The target was holo-[acyl-carrier-protein] synthase from Neisseria meningitidis serogroup C.

Target sequence: MIYGIGTDIVSLKRIIRLNKKFGQAFAGRILTPEELLEFPQAGKPVNYLAKRFAAKEAFAKAVGTGIRGAVSFRNIGIGHDALGKPEFFYGPALSKWLEEQGISRVSLSMSDEEDTVLAFVVAEK

Starting antibody Fv, with heavy and light chains each numbered sequentially: VH: QITLKESGPTLVKPTQTLTLTCTVSGFSLTSYAVNWIRQPPGKALEWLGVITRNGYALYNAAFMSRLTITKDNSKNQVVLTMNNMDPVDTATYYCARNARGRVNIFFDYWGQGTLVTVSS VL: DIQMTQSPSSLSASVGDRVTITCKASQDIEYGVAWYQQKPGKAPKLLIYDASTRFTGVPDRFSGSGYGTDFTFTISSLQPEDIATYFCQQSYEVPPTFGQGTKLEIK

This is the structural model for those sequences.
Amino acid sequence: MIYGIGTDIVSLKRIIRLNKKFGQAFAGRILTPEELLEFPQAGKPVNYLAKRFAAKEAFAKAVGTGIRGAVSFRNIGIGHDALGKPEFFYGPALSKWLEEQGISRVSLSMSDEEDTVLAFVVAEK
Amino acid sequence: QITLKESGPTLVKPTQTLTLTCTVSGFSLTSYAVNWIRQPPGKALEWLGVITRNGYALYNAAFMSRLTITKDNSKNQVVLTMNNMDPVDTATYYCARNARGRVNIFFDYWGQGTLVTVSS
Amino acid sequence: DIQMTQSPSSLSASVGDRVTITCKASQDIEYGVAWYQQKPGKAPKLLIYDASTRFTGVPDRFSGSGYGTDFTFTISSLQPEDIATYFCQQSYEVPPTFGQGTKLEIK
Repeated sequence: MIYGIGTDIVSLKRIIRLNKKFGQAFAGRILTPEELLEFPQAGKPVNYLAKRFAAKEAFAKAVGTGIRGAVSFRNIGIGHDALGKPEFFYGPALSKWLEEQGISRVSLSMSDEEDTVLAFVVAEK
Repeated sequence: QITLKESGPTLVKPTQTLTLTCTVSGFSLTSYAVNWIRQPPGKALEWLGVITRNGYALYNAAFMSRLTITKDNSKNQVVLTMNNMDPVDTATYYCARNARGRVNIFFDYWGQGTLVTVSS
Repeated sequence: DIQMTQSPSSLSASVGDRVTITCKASQDIEYGVAWYQQKPGKAPKLLIYDASTRFTGVPDRFSGSGYGTDFTFTISSLQPEDIATYFCQQSYEVPPTFGQGTKLEIK
């Protein structure tokens, strides 16, 4: 049963602007500790940030809270399964919160084109 | 079986360069980051640095002027190079694998360590 | 860097005793602590991560709790094979940092 859905569209220009406004601190605000280890040498750093930003915003919309409390940028991790499909990982506070809401699965799909990134998230109960 | 094993010299003279090799088995270096961590006798463990899946190294600021971490994915080897060794660098040196997909940073498998003594 | 202060530095207990070790972080790290067991001459082993989650294959007698700055590691009923040094690690940010360790001995 669907708990909620969320989408987010992010332009690379917006990420570039946010990067300039917040400097080096921007990545630290939106990436998990694990993602920060990988980030310094991402081949397309603006694209890397845009994908994480869009996915985490879409997640927050799907669960209905927006980015707040346990639903935070540092507690939402994005990785890929053996087939290369994007998937979510959670910090412990968020994992507990999801269980309390009865959310059993959250799926992620992403698409990007030239200067735009789209994230689509479905939360299931 | 996931294993990591440190190898290299056990005695180094002051000012010399230490080179240690971590040989891994049971996982791919393209899938997991590997860290170097040391423990001076009677002291807490100190994180030295990590080499990521993509082959980039990050270092503890206290050591970064003297450290290089590299890897060879095909040989399953991670190499630590530490310049200008001093007696205070005497420690047991470990390599350790990052846990993955957990958001936070901790080490699920470790090598048994190798003691490196720095003395004349 | 985040400092982890572990206590006690050493502990002697009897088989069957409940053993408690604490770590205090110098700042709020949420649930960002891991606990390790290291026997003499052996590789460290991960026991607990994210404050309270047992790693695969870790016996139920090992547990952890805490949030924020104060964390507790407990062995509910001490066994002879539990002779080791135990240490905590903050997993919250780079550089990861470690407690000084607690040497556990059996009376």

All structures here were modelled, so every effect on binding is a prediction rather than a measurement.

Following heavy N98L and N104G in CDR-H3 and light V94I in CDR-L3, predicted affinity stayed about level with the starting design, the first template. Light I94 reached target P33 and L37, and heavy G104 made a backbone hydrogen bond to target E34. Heavy G101 and V103 lost theirs to E34, perhaps cancelling the gains. The edits were dropped.

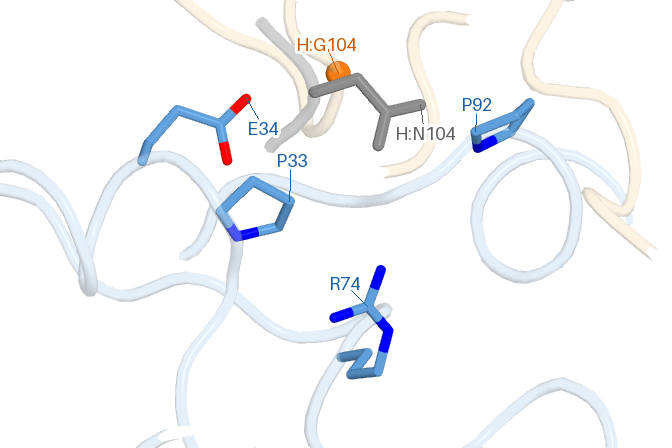
Heavy N104G near target P33, E34, R74 and P92, with the old side chain gray, the new orange and target residues blue. In every panel, a dashed line is a polar contact in that particular model; some don't hold up in repeat predictions, and the text doesn't count them.

When light Y92D was applied in CDR-L3, computed binding went down. The aspartate traded ring packing against target R74 for a salt bridge, while heavy G101 lost its hydrogen bond to target E34. Pairing opposite charges evidently did not guarantee a gain.

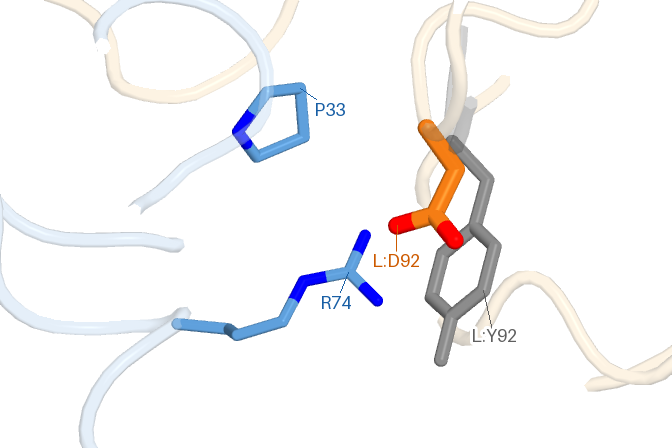
Light Y92D beside target P33 and R74.

The variant with heavy R53Y in CDR-H2 and heavy R100N and G101F in CDR-H3 roughly kept its predicted affinity. Heavy F101 added packing against target F89, while heavy Y53 replaced a salt bridge to target E38 with a hydrogen bond and packing. These changes may have offset each other, and the template stood.

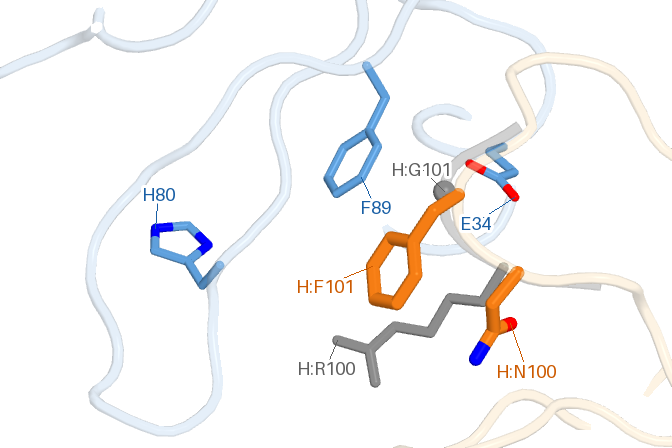
Heavy G101F and R100N with target E34, H80 and F89.

With light Y31W applied in CDR-L1, modelled binding was reduced. Both rings lay against target P92 and A93, so the larger one found no new partner. Heavy T52 even gained a hydrogen bond to target Q41, leaving the decline unexplained.

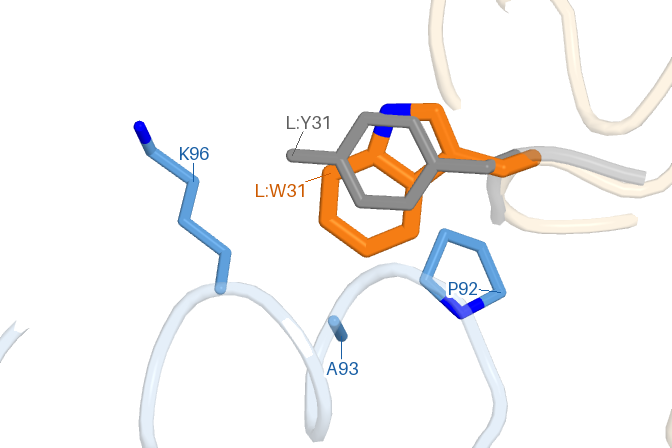
Light Y31W near target P92, A93 and K96.

Giving the binder heavy I105M in CDR-H3 brought a predicted loss of binding. Isoleucine had covered target P33 and L37, whereas methionine held only L37, and the backbone hydrogen bond between heavy V103 and target E34 disappeared. The stiffer, branched side chain may have supported the loop better.

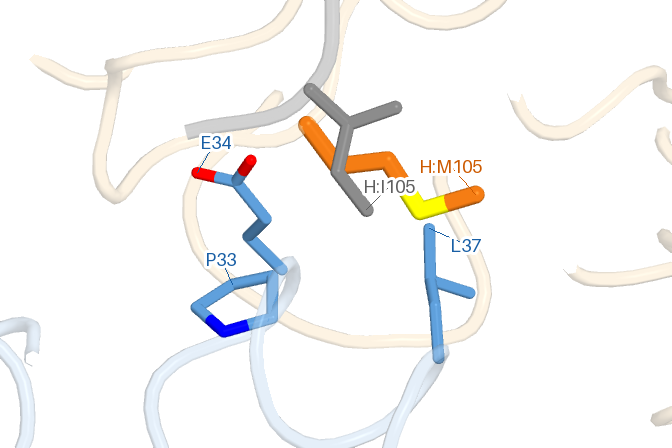
Heavy I105M beside target P33, E34 and L37.

With heavy T52K in CDR-H2, heavy G101L and light Y92A, the modelled complex seemed far more loosely bound. In the template, these positions had grazed target L37, hydrogen-bonded to target E34 and held target R74, respectively. The variant could not be placed reliably, so no single edit could be blamed.

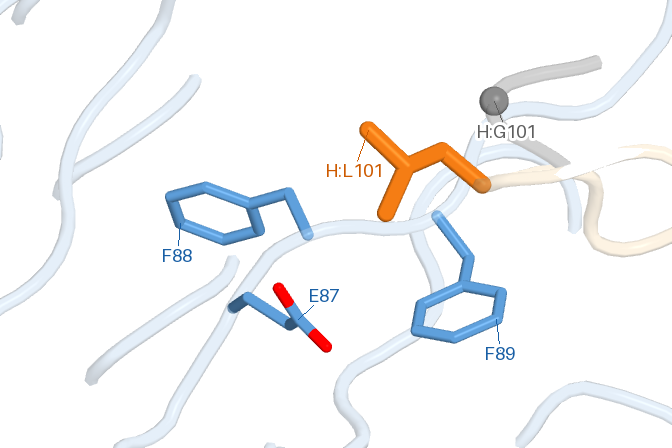
Heavy G101L near target E87, F88 and F89, with the old binder overlaid on the new pose.

After heavy T52P, R53N and V103R, predicted affinity fell steeply. Heavy R53 had paired with target E38, and heavy V103 had nestled among target T32, N75, Y90 and G91. A long, charged arginine plausibly fitted that niche poorly, but the new pose was uncertain and the other edits may have contributed.

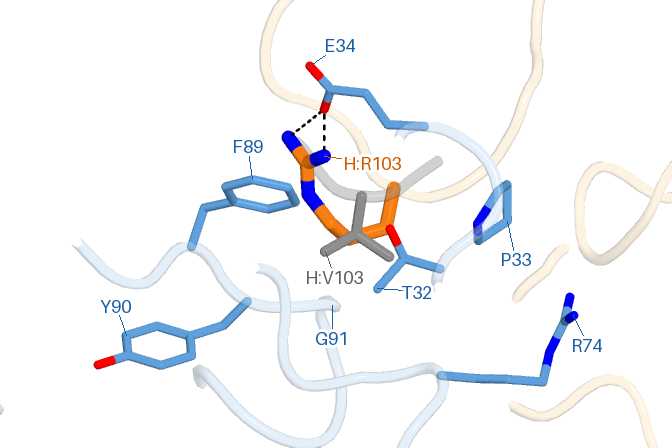
Heavy V103R with target T32, P33, E34, R74, F89, Y90 and G91.

When light V94I was applied alone, computed binding stayed about flat. The extra carbon turned a glancing contact with target L37 into proper packing, apparently to little benefit, and the template kept its valine.

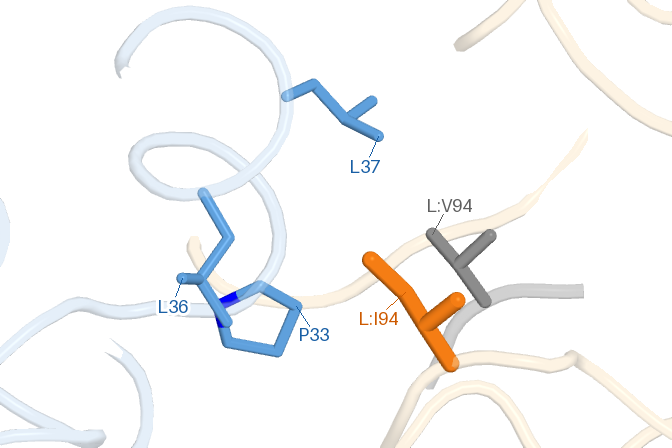
Light V94I beside target P33, L36 and L37.

The heavy R102T variant lost predicted affinity. Neither residue did more than brush target E34, but neighboring heavy G101 lost its backbone hydrogen bond to that glutamate. Arginine may have helped through its positive charge or by shaping CDR-H3.

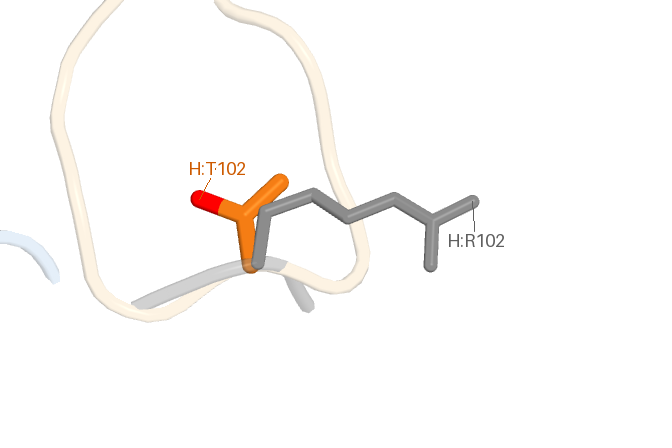
Heavy R102T, with no target residue near enough to draw.

With light Y92W applied, modelled binding was slightly enhanced. Like tyrosine, tryptophan rested against target R74 and made a backbone hydrogen bond to it, while heavy T52 settled onto target L37. The contacts offered little else to explain the small gain. This variant became the template.

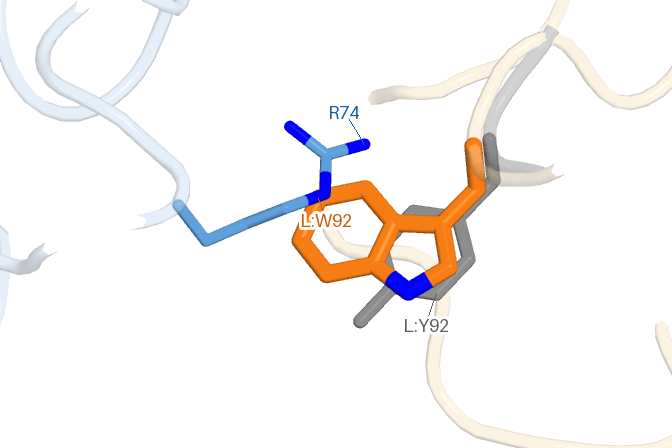
Light Y92W beside target R74.

Taking on heavy N98Q, A99S and G101Y gave a slight improvement in predicted binding. Heavy positions 98 and 99 remained on the fringe of the interface. Heavy Y101 kept the backbone hydrogen bond to target E34 and laid its ring on target F89, and heavy L58 met target L37. All three edits entered the template, their separate contributions unknown.

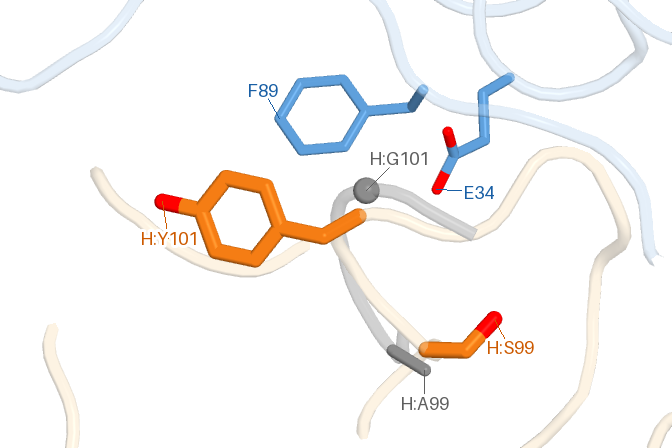
Heavy G101Y and A99S with target E34 and F89.

With heavy L58Y in CDR-H2, the modelled complex seemed more tightly bound. Leucine had only leaned on target L37. Tyrosine preserved that packing and added hydrogen bonds to target Q41 and the backbone of target L37 and F39. A ring tipped with a hydroxyl appeared to suit this spot, where a greasy side chain adjoined the polar groups at a helix end. The edit was carried forward.

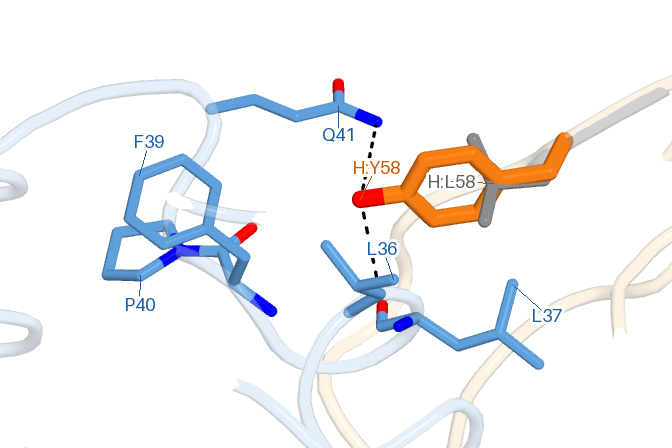
Heavy L58Y with target L36, L37, F39, P40 and Q41.

Following heavy S99Y, R100Y and R102Q, predicted affinity decreased. Neither tyrosine found a firm partner, and heavy Q102 lacked the backbone hydrogen bond that arginine made to target E34 in this template. Heavy Y58 also lost both bonds to the target backbone. Removing two positive charges near E34 may have added to the cost.

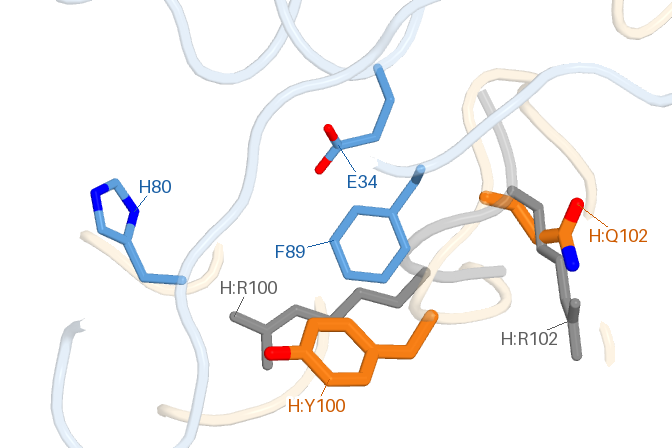
Heavy R102Q and R100Y near target E34, H80 and F89.

When light W92S was applied, computed binding hardly moved. Serine gave up the packing and backbone hydrogen bond at target R74, but light E30 formed a salt bridge with that arginine, possibly compensating. The template kept tryptophan, although a large ring looked dispensable.

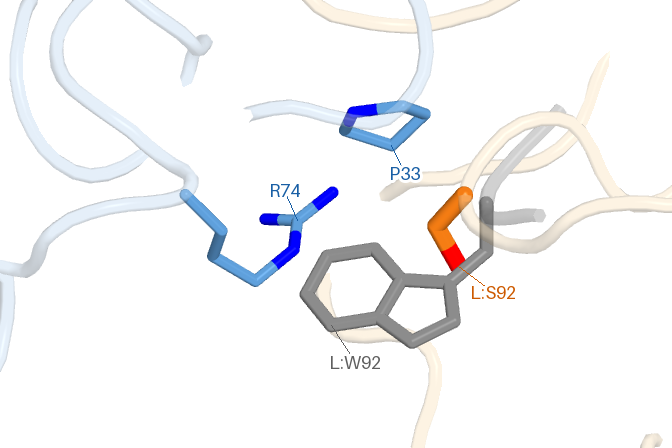
Light W92S near target P33 and R74.

The light W92Y variant, restoring the starting residue, essentially kept its predicted affinity. Tyrosine made the same contacts with target R74, and light E30 again bridged to it. Tryptophan stayed, but its earlier edge appeared marginal or dependent on the surrounding sequence.

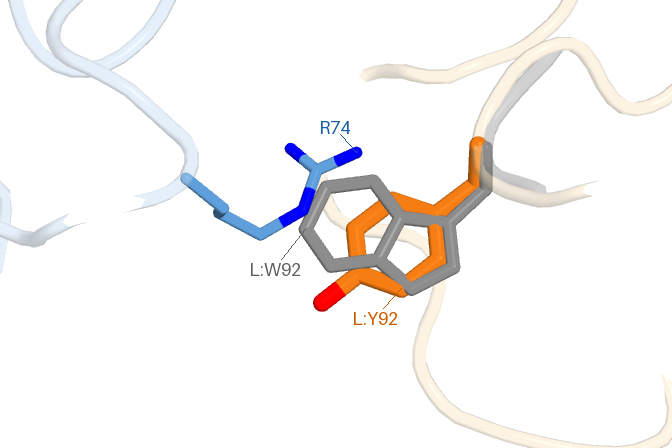
Light W92Y beside target R74.

With heavy Y58N, light E30I and light W92F applied, modelled binding was greatly reduced. The shorter heavy N58 still held target L37 but no longer bonded to target F39 or Q41. Light I30, in CDR-L1, lost glutamate's faint contacts with target N75 and A93, while light F92 retained its hold on target R74. Heavy R102 also lost its bond to target E34. Losing heavy Y58 probably mattered, though no variant isolated that edit.

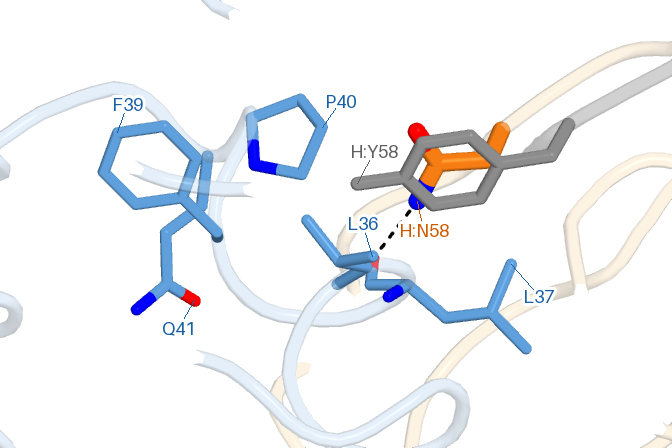
Heavy Y58N with target L36, L37, F39, P40 and Q41.

Giving the binder heavy Y101G produced no appreciable change in predicted binding. Glycine lost the packing against target G79 and F89 and a hydrogen bond to the backbone of target H80, yet kept its backbone bond to target E34. The ring therefore seemed to contribute less than its contacts suggested. The template was left unchanged.

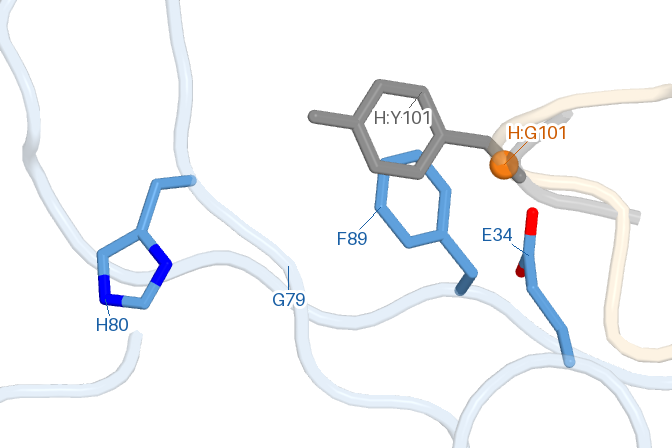
Heavy Y101G near target E34, G79, H80 and F89.

The best design overall carried heavy L58Y, N98Q, A99S and G101Y together with light Y92W. It was predicted to bind far better than the starting antibody, with a confidently modelled interface.

Final sequence: VH: QITLKESGPTLVKPTQTLTLTCTVSGFSLTSYAVNWIRQPPGKALEWLGVITRNGYAYYNAAFMSRLTITKDNSKNQVVLTMNNMDPVDTATYYCARQSRYRVNIFFDYWGQGTLVTVSS VL: DIQMTQSPSSLSASVGDRVTITCKASQDIEYGVAWYQQKPGKAPKLLIYDASTRFTGVPDRFSGSGYGTDFTFTISSLQPEDIATYFCQQSWEVPPTFGQGTKLEIK

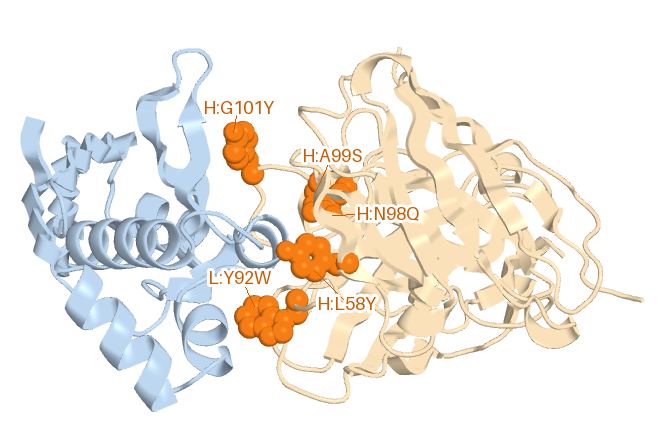
The whole final complex, with the target pale blue, the binder pale orange and side chains that differ from the start as orange spheres.

The predictions favored a binder that surrounded the target helix bearing P33, E34, L37 and E38. The clearest gain came from tyrosine at heavy 58, which combined packing on target L37 with hydrogen bonds into the adjoining loop. In CDR-H3, the favored arrangement offered backbone hydrogen bonds to target E34, with arginine at heavy 102 and branched hydrophobic residues at heavy 103 and 105. Heavy R53 supplied a positive partner for target E38, although neither it nor heavy V103 was edited alone.

On the light chain, the predictions preferred tyrosine to tryptophan at position 31, facing target P92 and A93. Light 92 accepted tryptophan, tyrosine or serine but fared worse with aspartate, and heavy 101 accepted glycine or tyrosine. The models argued against methionine at heavy 105, replacing heavy R102, and the combinations that altered heavy T52, put a charge at heavy 103 or shortened heavy Y58.